# Nanobody recognition of a Rhodoferax response regulator receiver domain

The target was a response regulator receiver domain-containing protein from Rhodoferax.

Target sequence: MKANSFKSDLIDILVVDDVPDAAESLAMLLEIDGYSVRMAFSAQDALDAIETSTPLCVLLDIAMPGMDGLDLARHLRAKFGDDVILVAVTGSSTLDPRVNAAFALVDHHFVKPVLASDIQKLFPPQRT

Starting nanobody, numbered sequentially rather than by an antibody scheme: EVKLVESGGGLVQPGGSLRLSCAASGSISSFREMGWYRQTPGKQRDLVADIYRIGVTIYGDSVKGRFTISRDNTKNTVYLQMNSLKPEDTAVYYCYGKTRKGAEYWGQGTQVTVSS

The predicted pose of the binder on its target:
Amino acid sequence: MKANSFKSDLIDILVVDDVPDAAESLAMLLEIDGYSVRMAFSAQDALDAIETSTPLCVLLDIAMPGMDGLDLARHLRAKFGDDVILVAVTGSSTLDPRVNAAFALVDHHFVKPVLASDIQKLFPPQRT
Amino acid sequence: EVKLVESGGGLVQPGGSLRLSCAASGSISSFREMGWYRQTPGKQRDLVADIYRIGVTIYGDSVKGRFTISRDNTKNTVYLQMNSLKPEDTAVYYCYGKTRKGAEYWGQGTQVTVSS
Repeated sequence: MKANSFKSDLIDILVVDDVPDAAESLAMLLEIDGYSVRMAFSAQDALDAIETSTPLCVLLDIAMPGMDGLDLARHLRAKFGDDVILVAVTGSSTLDPRVNAAFALVDHHFVKPVLASDIQKLFPPQRT
Repeated sequence: EVKLVESGGGLVQPGGSLRLSCAASGSISSFREMGWYRQTPGKQRDLVADIYRIGVTIYGDSVKGRFTISRDNTKNTVYLQMNSLKPEDTAVYYCYGKTRKGAEYWGQGTQVTVSS
């Protein structure tokens, strides 16, 4: 378990979701597991946060109204290539065309609600 | 074929230092993350340190403050500076690399022994 009291070595995660309660619930789950978490409630808020500091991992809702999530994913791949872990988090059906388009861009895809076991798969195991 | 090749292991007295290196050979262009695990007989491999291409580092609690991981992205090479070594650090140290697509690569391991 990597729960500790210091943030200097913490993995920095950005949660992007236009539903604040959803973003806050996921951020709380991640913080309990010892991650450093920032939230953004729009693609523009996410871009602003990234300009301040590049996160290791971005969890983003592809199915946000409009094309914000998919456009953000395309932007991040164009700017950072494979350096940033991108995770699509959706509450939508897998038949949503935006979710399907995201599969080529992201490293992982989770359907809401996100489970602790899903998050544990993103990062190096303490033992293998 | 991709191979990870470790170097720098050996015998050292308590309180001493060693520097491990690991270079990737073969046709792979880069790893998203590289790092080190260590193993004593009969146990699972424990995380020592991991580093991502963007420079984010993760350390096992028992080595934090004593070990420093770094990487040279242009050479696909990872380094582990081990200071203030203790007998408890005695183990086989395995280099580890993982690509964006999830392919995992392991070195053959290098022995580190801390003993008077």

All structures and binding outcomes described here were computed, not measured.

## Isoleucine 58 to histidine

The first candidate changed the nanobody's isoleucine 58, in CDR2, to histidine. Ile58 had packed against target Ile11 and Pro124. Predicted recognition of the target was far poorer, and no reliable pose emerged. A polar ring probably suited these nonpolar neighbours badly, and the starting design remained the parent sequence.

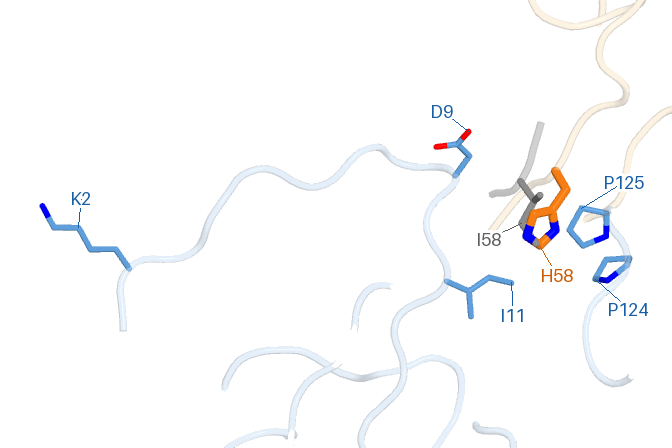
Isoleucine 58 to histidine near target Asp9, Ile11 and Pro124, with the old side chain gray, the new orange and target residues blue. The close-ups each come from a single predicted structure, whose polar contacts are dashed; the text counts only contacts that most of the models share.

## Arginine 53 to tyrosine

Arginine 53, in CDR2, was changed to tyrosine. It had lain against target Asp83 and formed a salt bridge with it. According to the structural model, the change greatly decreased binding and left the nanobody's placement uncertain. The likely cause was that neutral tyrosine could not balance the aspartate's charge. Arg53 was kept.

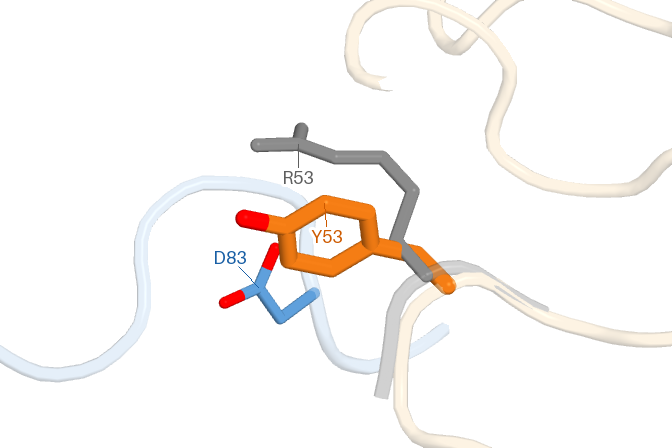
Arginine 53 to tyrosine beside target Asp83.

## Aspartate 50 to glutamine and arginine 53 to serine

This candidate changed aspartate 50 to glutamine and arginine 53 to serine, both in CDR2. Asp50 had touched target Pro124, while Arg53 paired with target Asp83. The modelled interface was far worse than that of the parent sequence, with no dependable pose. Losing the salt bridge could again have been responsible, although glutamine's share was unknown. Both changes were dropped.

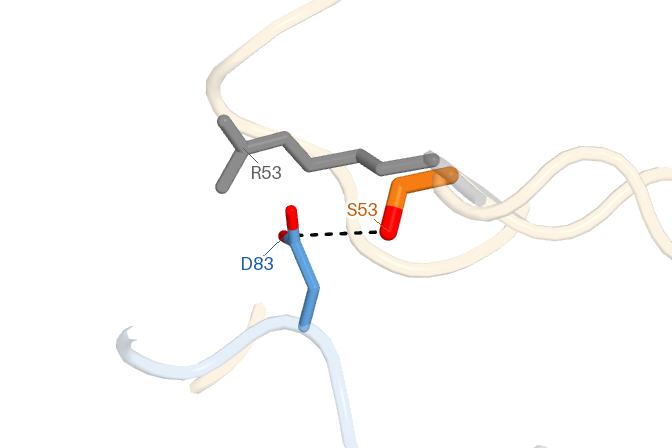
Arginine 53 to serine beside target Asp83.

## Aspartate 50 to asparagine and threonine 57 to lysine

Aspartate 50 was changed to asparagine, and threonine 57, also in CDR2, to lysine. The aspartate had rested on target Pro124, and the threonine had only grazed target Asp9. The pair was predicted to enhance affinity and entered the parent sequence.

Asn50 still met Pro124, while Lys57 hydrogen-bonded through its backbone to Asp9. Removing a charge beside proline may have helped, as may placing a positive residue near aspartate, but the contributions could not be separated.

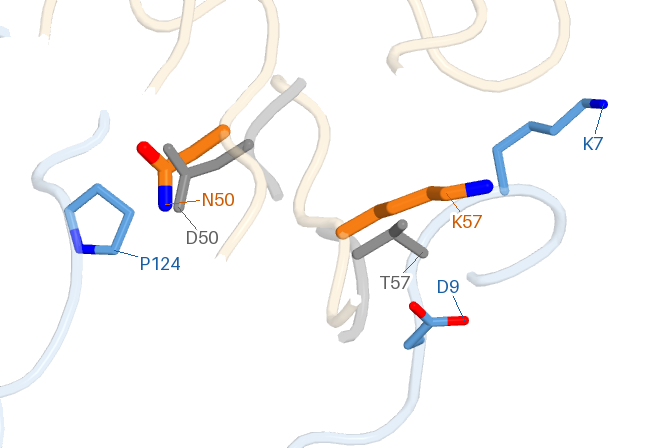
Aspartate 50 to asparagine and threonine 57 to lysine, with target Lys7, Asp9 and Pro124.

## Arginine 53 to tyrosine, alongside Asn50 and Lys57

Arginine 53, still salt-bridged to target Asp83, was changed to tyrosine in the new parent sequence. Computed recognition was much poorer, and the model could not settle on a pose. The gains elsewhere in CDR2 apparently did not make this charge pair dispensable, so arginine stayed.

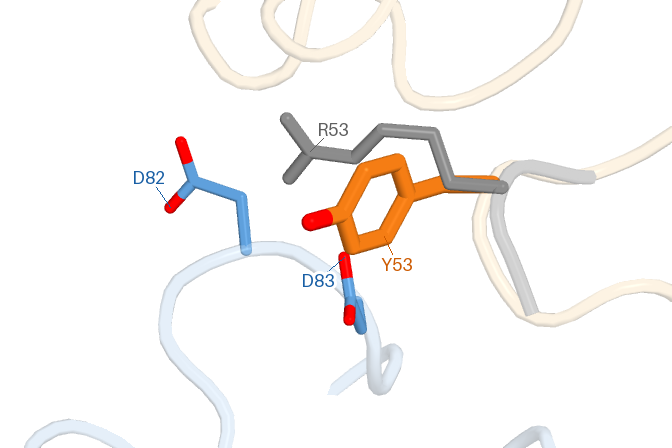
Arginine 53 to tyrosine, overlaid on the parent pose, near target Asp82 and Asp83.

## Isoleucine 54 to threonine and lysine 57 to glutamate

The next candidate changed isoleucine 54, in CDR2, to threonine and lysine 57 to glutamate. Ile54 had packed against target Leu56 and Asp83, and Lys57 had bonded to target Asp9. In the model, binding fell sharply, and neither change was kept.

Thr54 retained Asp83 but lost Leu56, while Glu57 merely brushed target Ser8 and Asp9. Reduced hydrophobic contact and repulsion between acidic side chains were both plausible causes.

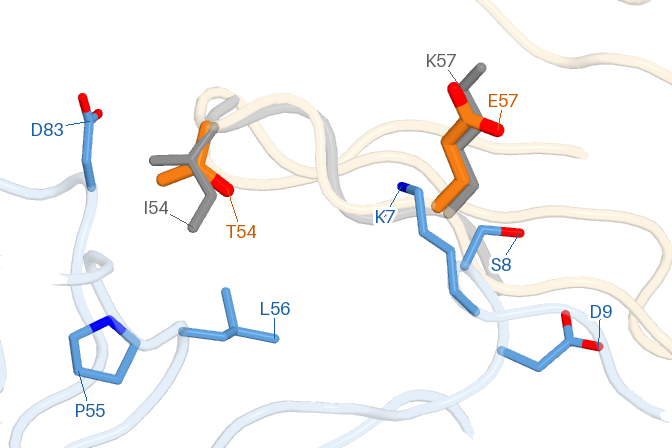
Isoleucine 54 to threonine and lysine 57 to glutamate, with target Ser8, Asp9, Leu56 and Asp83.

## Tyrosine 59 to arginine

Tyrosine 59, in CDR2, was changed to arginine. It had leaned on target Lys7 and made a backbone hydrogen bond to target Ser8. The predicted interface was about as good as that of the parent sequence, which kept its tyrosine.

Arg59 instead formed a salt bridge with target Asp9, and the nanobody's Arg100 gained a hydrogen bond to the backbone of target Val106. The new interactions seemed roughly to offset those surrendered.

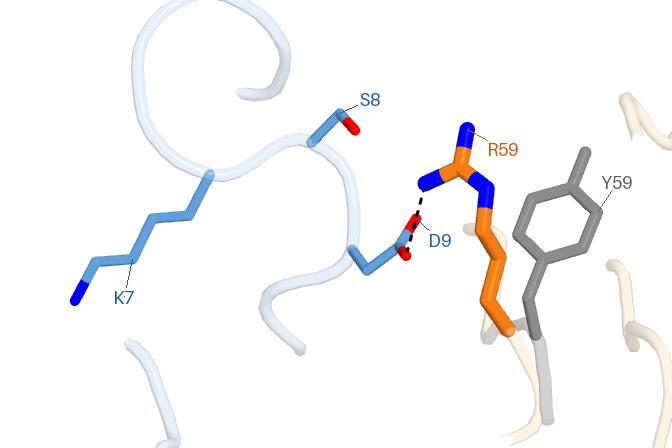
Tyrosine 59 to arginine beside target Lys7, Ser8 and Asp9.

## Tyrosine 59 to aspartate and arginine 100 to tyrosine

This candidate changed tyrosine 59, which contacted target Lys7 and Ser8, to aspartate, and arginine 100, in CDR3, to tyrosine. Arg100 had formed salt bridges with target Asp82 and Asp107 and a hydrogen bond to the Leu105 backbone, despite lying against the like-charged target Arg77.

The pair was predicted to be strongly affinity-reducing and was discarded. No credible pose remained to show which change mattered, though Asp59 might have been repelled by target Asp9.

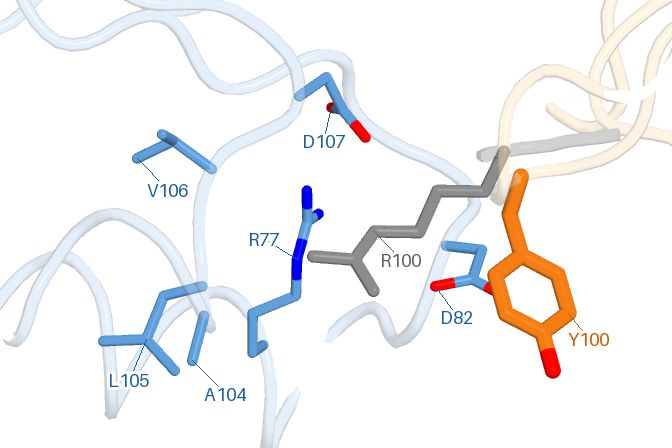
Arginine 100 to tyrosine, overlaid on the parent pose, near target Arg77, Asp82 and Asp107.

## Glycine 55 to tryptophan and lysine 57 to alanine

Glycine 55, in CDR2, was changed to tryptophan, and lysine 57 to alanine. The glycine had scarcely reached target Asp9, to which the lysine was hydrogen-bonded. Modelled recognition was far poorer, without a trustworthy pose, and both were rejected. Tryptophan may have crowded or strained the loop, and alanine removed a charge near Asp9, but neither effect was isolated.

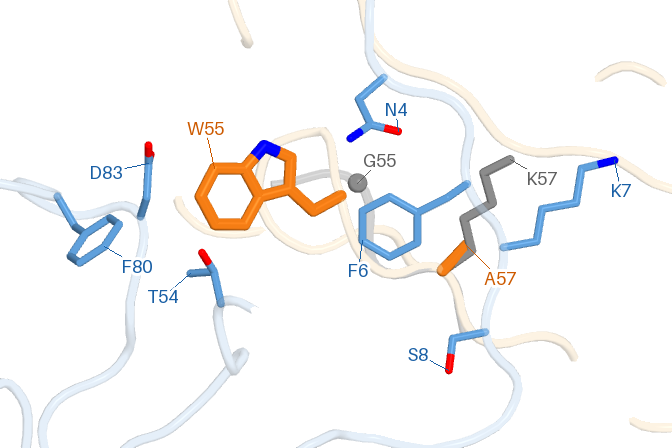
Glycine 55 to tryptophan and lysine 57 to alanine, with target Phe6, Lys7, Ser8 and Asp83.

## Arginine 100 to tyrosine

Arginine 100, the partner of target Asp82 and Asp107, was next changed to tyrosine alone. The structural model indicated a large decrease in binding and offered no firm placement. This change was therefore damaging even without Asp59, perhaps because a rigid ring fitted poorly among the charged groups. Arg100 was retained.

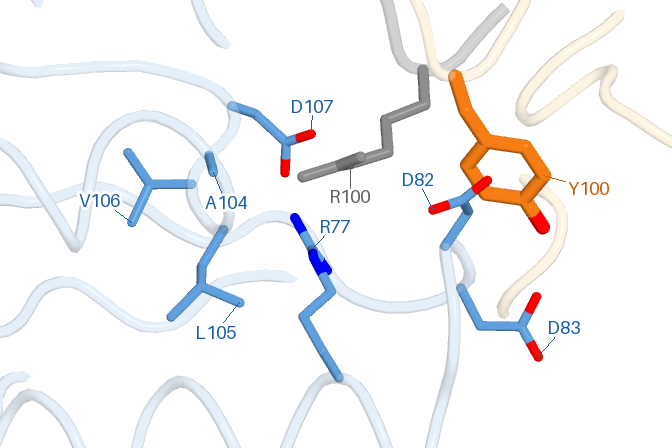
Arginine 100 to tyrosine, overlaid on the parent pose, with target Arg77, Asp82, Leu105 and Asp107.

## Asparagine 50 to alanine

Asparagine 50, which lay against target Pro124, was changed to alanine. The computed interface was better than that of the parent sequence, and Ala50 was carried forward.

Alanine preserved the proline contact, and the nanobody's framework Asp61 gained a backbone hydrogen bond to target Gln126. A methyl group probably suited the proline ring because it buried no polar atoms there.

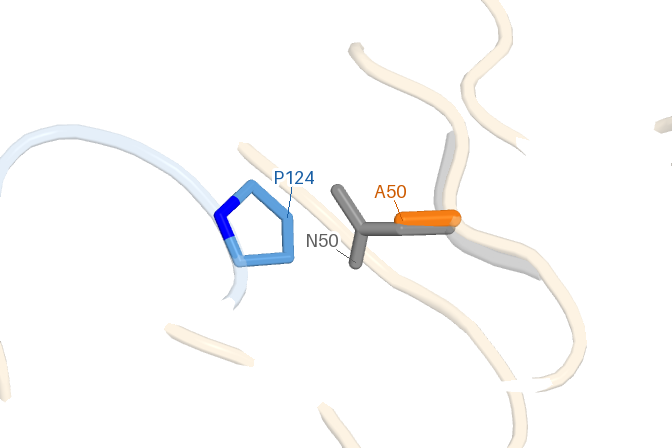
Asparagine 50 to alanine beside target Pro124.

## Arginine 32 to asparagine and isoleucine 54 to leucine

This candidate changed arginine 32, in CDR1, to asparagine and isoleucine 54 to leucine. Arg32, though close to target Arg77, had formed a salt bridge with Asp107, bonded to the Asp82 backbone and packed against Ile85. Ile54 had contacted target Leu56 and Asp83. The combination was predicted to reduce affinity severely and was set aside.

Leu54 kept its predecessor's partners, whereas Asn32 held Asp82 and Ile85 but lacked the salt bridge. The nanobody shifted, bringing its Tyr52 against target Ile11 and Phe123 while its framework Tyr37 and Arg45 lost their hold on the target's C-terminal tail. Either the missing charge or leucine's different branching could have prompted the move.

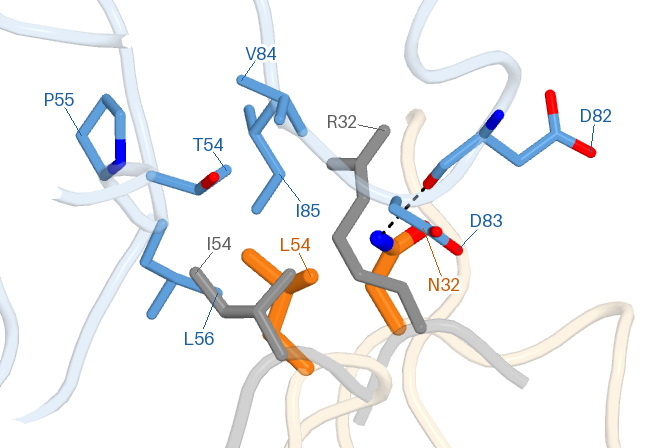
Arginine 32 to asparagine and isoleucine 54 to leucine, with target Leu56, Asp82, Asp83 and Ile85.

## Arginine 32 to serine and tyrosine 96 to arginine

Arginine 32 was changed to serine, and tyrosine 96, in CDR3, to arginine. Arg32 had engaged target Asp82, Ile85 and Asp107, while Tyr96 had only skimmed target Pro124. Predicted recognition was poorer, and the parent sequence stood.

Ser32 made no lasting contact, and Arg96 remained marginal beside target Pro124 and Pro125. The nanobody's Tyr52 picked up target Ile85 and Leu122, but its Asp61 lost the bond to target Gln126. Forfeiting Arg32's interactions was a likely cost, though it was not tested alone.

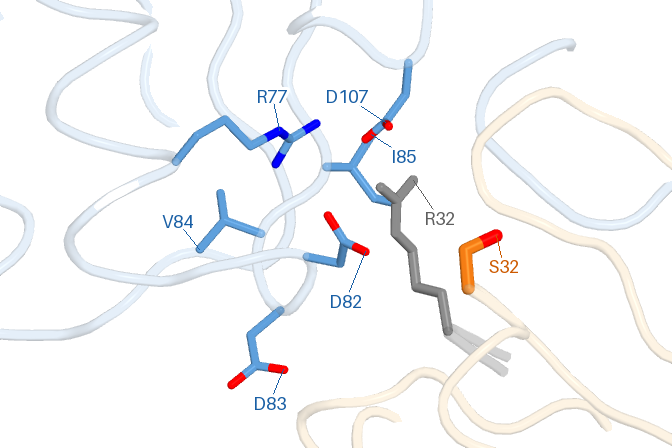
Arginine 32 to serine near target Asp82, Ile85 and Asp107.

## Arginine 100 to alanine

Arginine 100 was changed to alanine. Besides its salt bridges to target Asp82 and Asp107, it now bonded to the backbones of target Ala104 and Leu105. According to the model, binding was essentially unaffected, and the parent sequence was kept.

Ala100 touched only Asp82, with which the nanobody's Arg53 formed a new salt bridge. Ala50 and Lys57 lost their contacts with target Pro124 and Asp9. Compensation by Arg53 and relief of repulsion from target Arg77 may have balanced the losses.

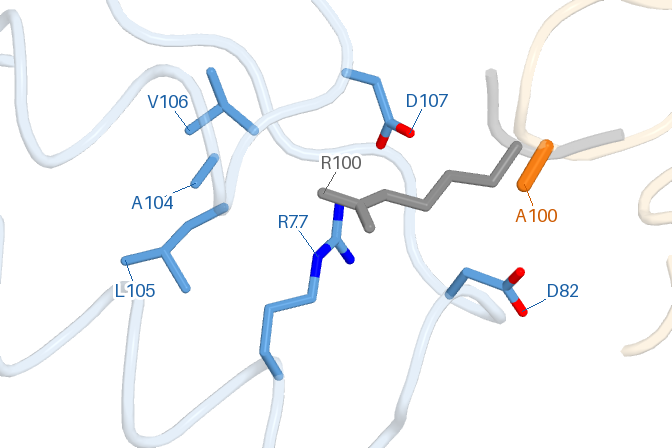
Arginine 100 to alanine near target Arg77, Asp82, Ala104 and Asp107.

## Arginine 100 to asparagine

Arginine 100, with the same salt bridges and backbone bonds, was changed to asparagine. The modelled interface was far worse than that of the parent sequence, so arginine remained.

Asn100 hydrogen-bonded to target Asp82, and the nanobody's Arg53 again paired with that aspartate. However, the pose moved, detaching framework Tyr37 and Arg45 from target Pro125 and Thr128. Lost charge alone could not account for this, since alanine had been tolerated, and the contacts did not reveal why asparagine displaced the nanobody.

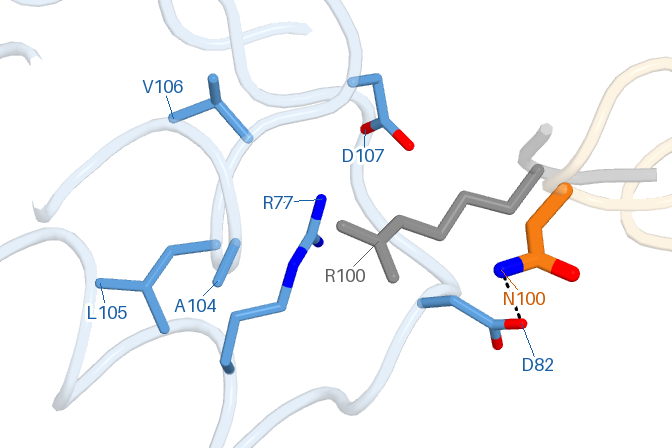
Arginine 100 to asparagine near target Arg77, Asp82, Leu105 and Asp107.

## Isoleucine 54 to aspartate

Isoleucine 54, packed against target Leu56 and Asp83, was changed to aspartate. The change was predicted to be strongly affinity-reducing, yielded no convincing pose and was not adopted. A carboxylate was probably a poor neighbour for both the nonpolar leucine and the negative aspartate.

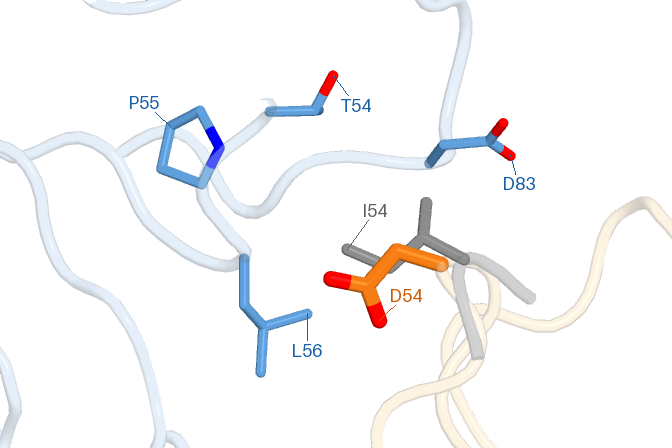
Isoleucine 54 to aspartate, overlaid on the parent pose, near target Leu56 and Asp83.

## The complex and its requirements

The best design differed from the start by aspartate 50 to alanine and threonine 57 to lysine. It was predicted to bind far better, with a confidently modelled interface.

Final sequence: EVKLVESGGGLVQPGGSLRLSCAASGSISSFREMGWYRQTPGKQRDLVAAIYRIGVKIYGDSVKGRFTISRDNTKNTVYLQMNSLKPEDTAVYYCYGKTRKGAEYWGQGTQVTVSS

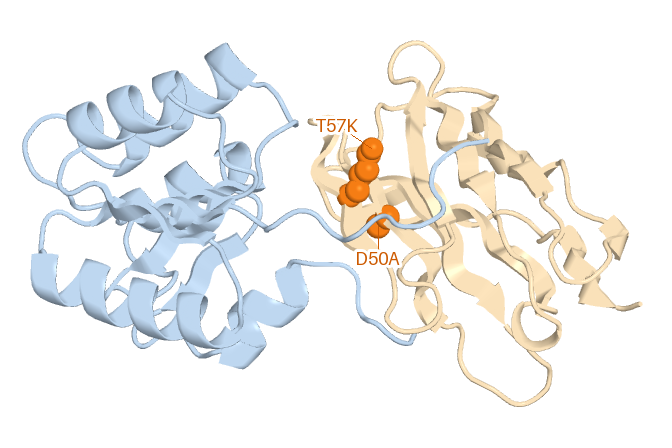
The final complex, with the target pale blue, the nanobody pale orange and side chains differing from the start as orange spheres.

The predictions favored positive side chains facing the target's aspartates: Arg53 at Asp83 and, on evidence from paired changes only, Arg32 at Asp107 and Lys57 near Asp9. Position 100 accepted arginine or alanine, and position 59 tyrosine or arginine.

They also favored nonpolar contact, with Ile54 on target Leu56, Ile58 on target Ile11 and Pro124, and a small Ala50 on Pro124. The framework's Tyr37, Arg45, Asp46 and Leu47 held the target's tail from Pro125 to Thr128, and both candidates that shifted and loosened this grip fared much worse.

The predictions argued against removing the charge at 53, histidine at 58, aspartate at 54, and tyrosine or asparagine at 100. Acidic residues at 57 or 59 and tryptophan at 55 were also suspect, although each was tried only alongside another change.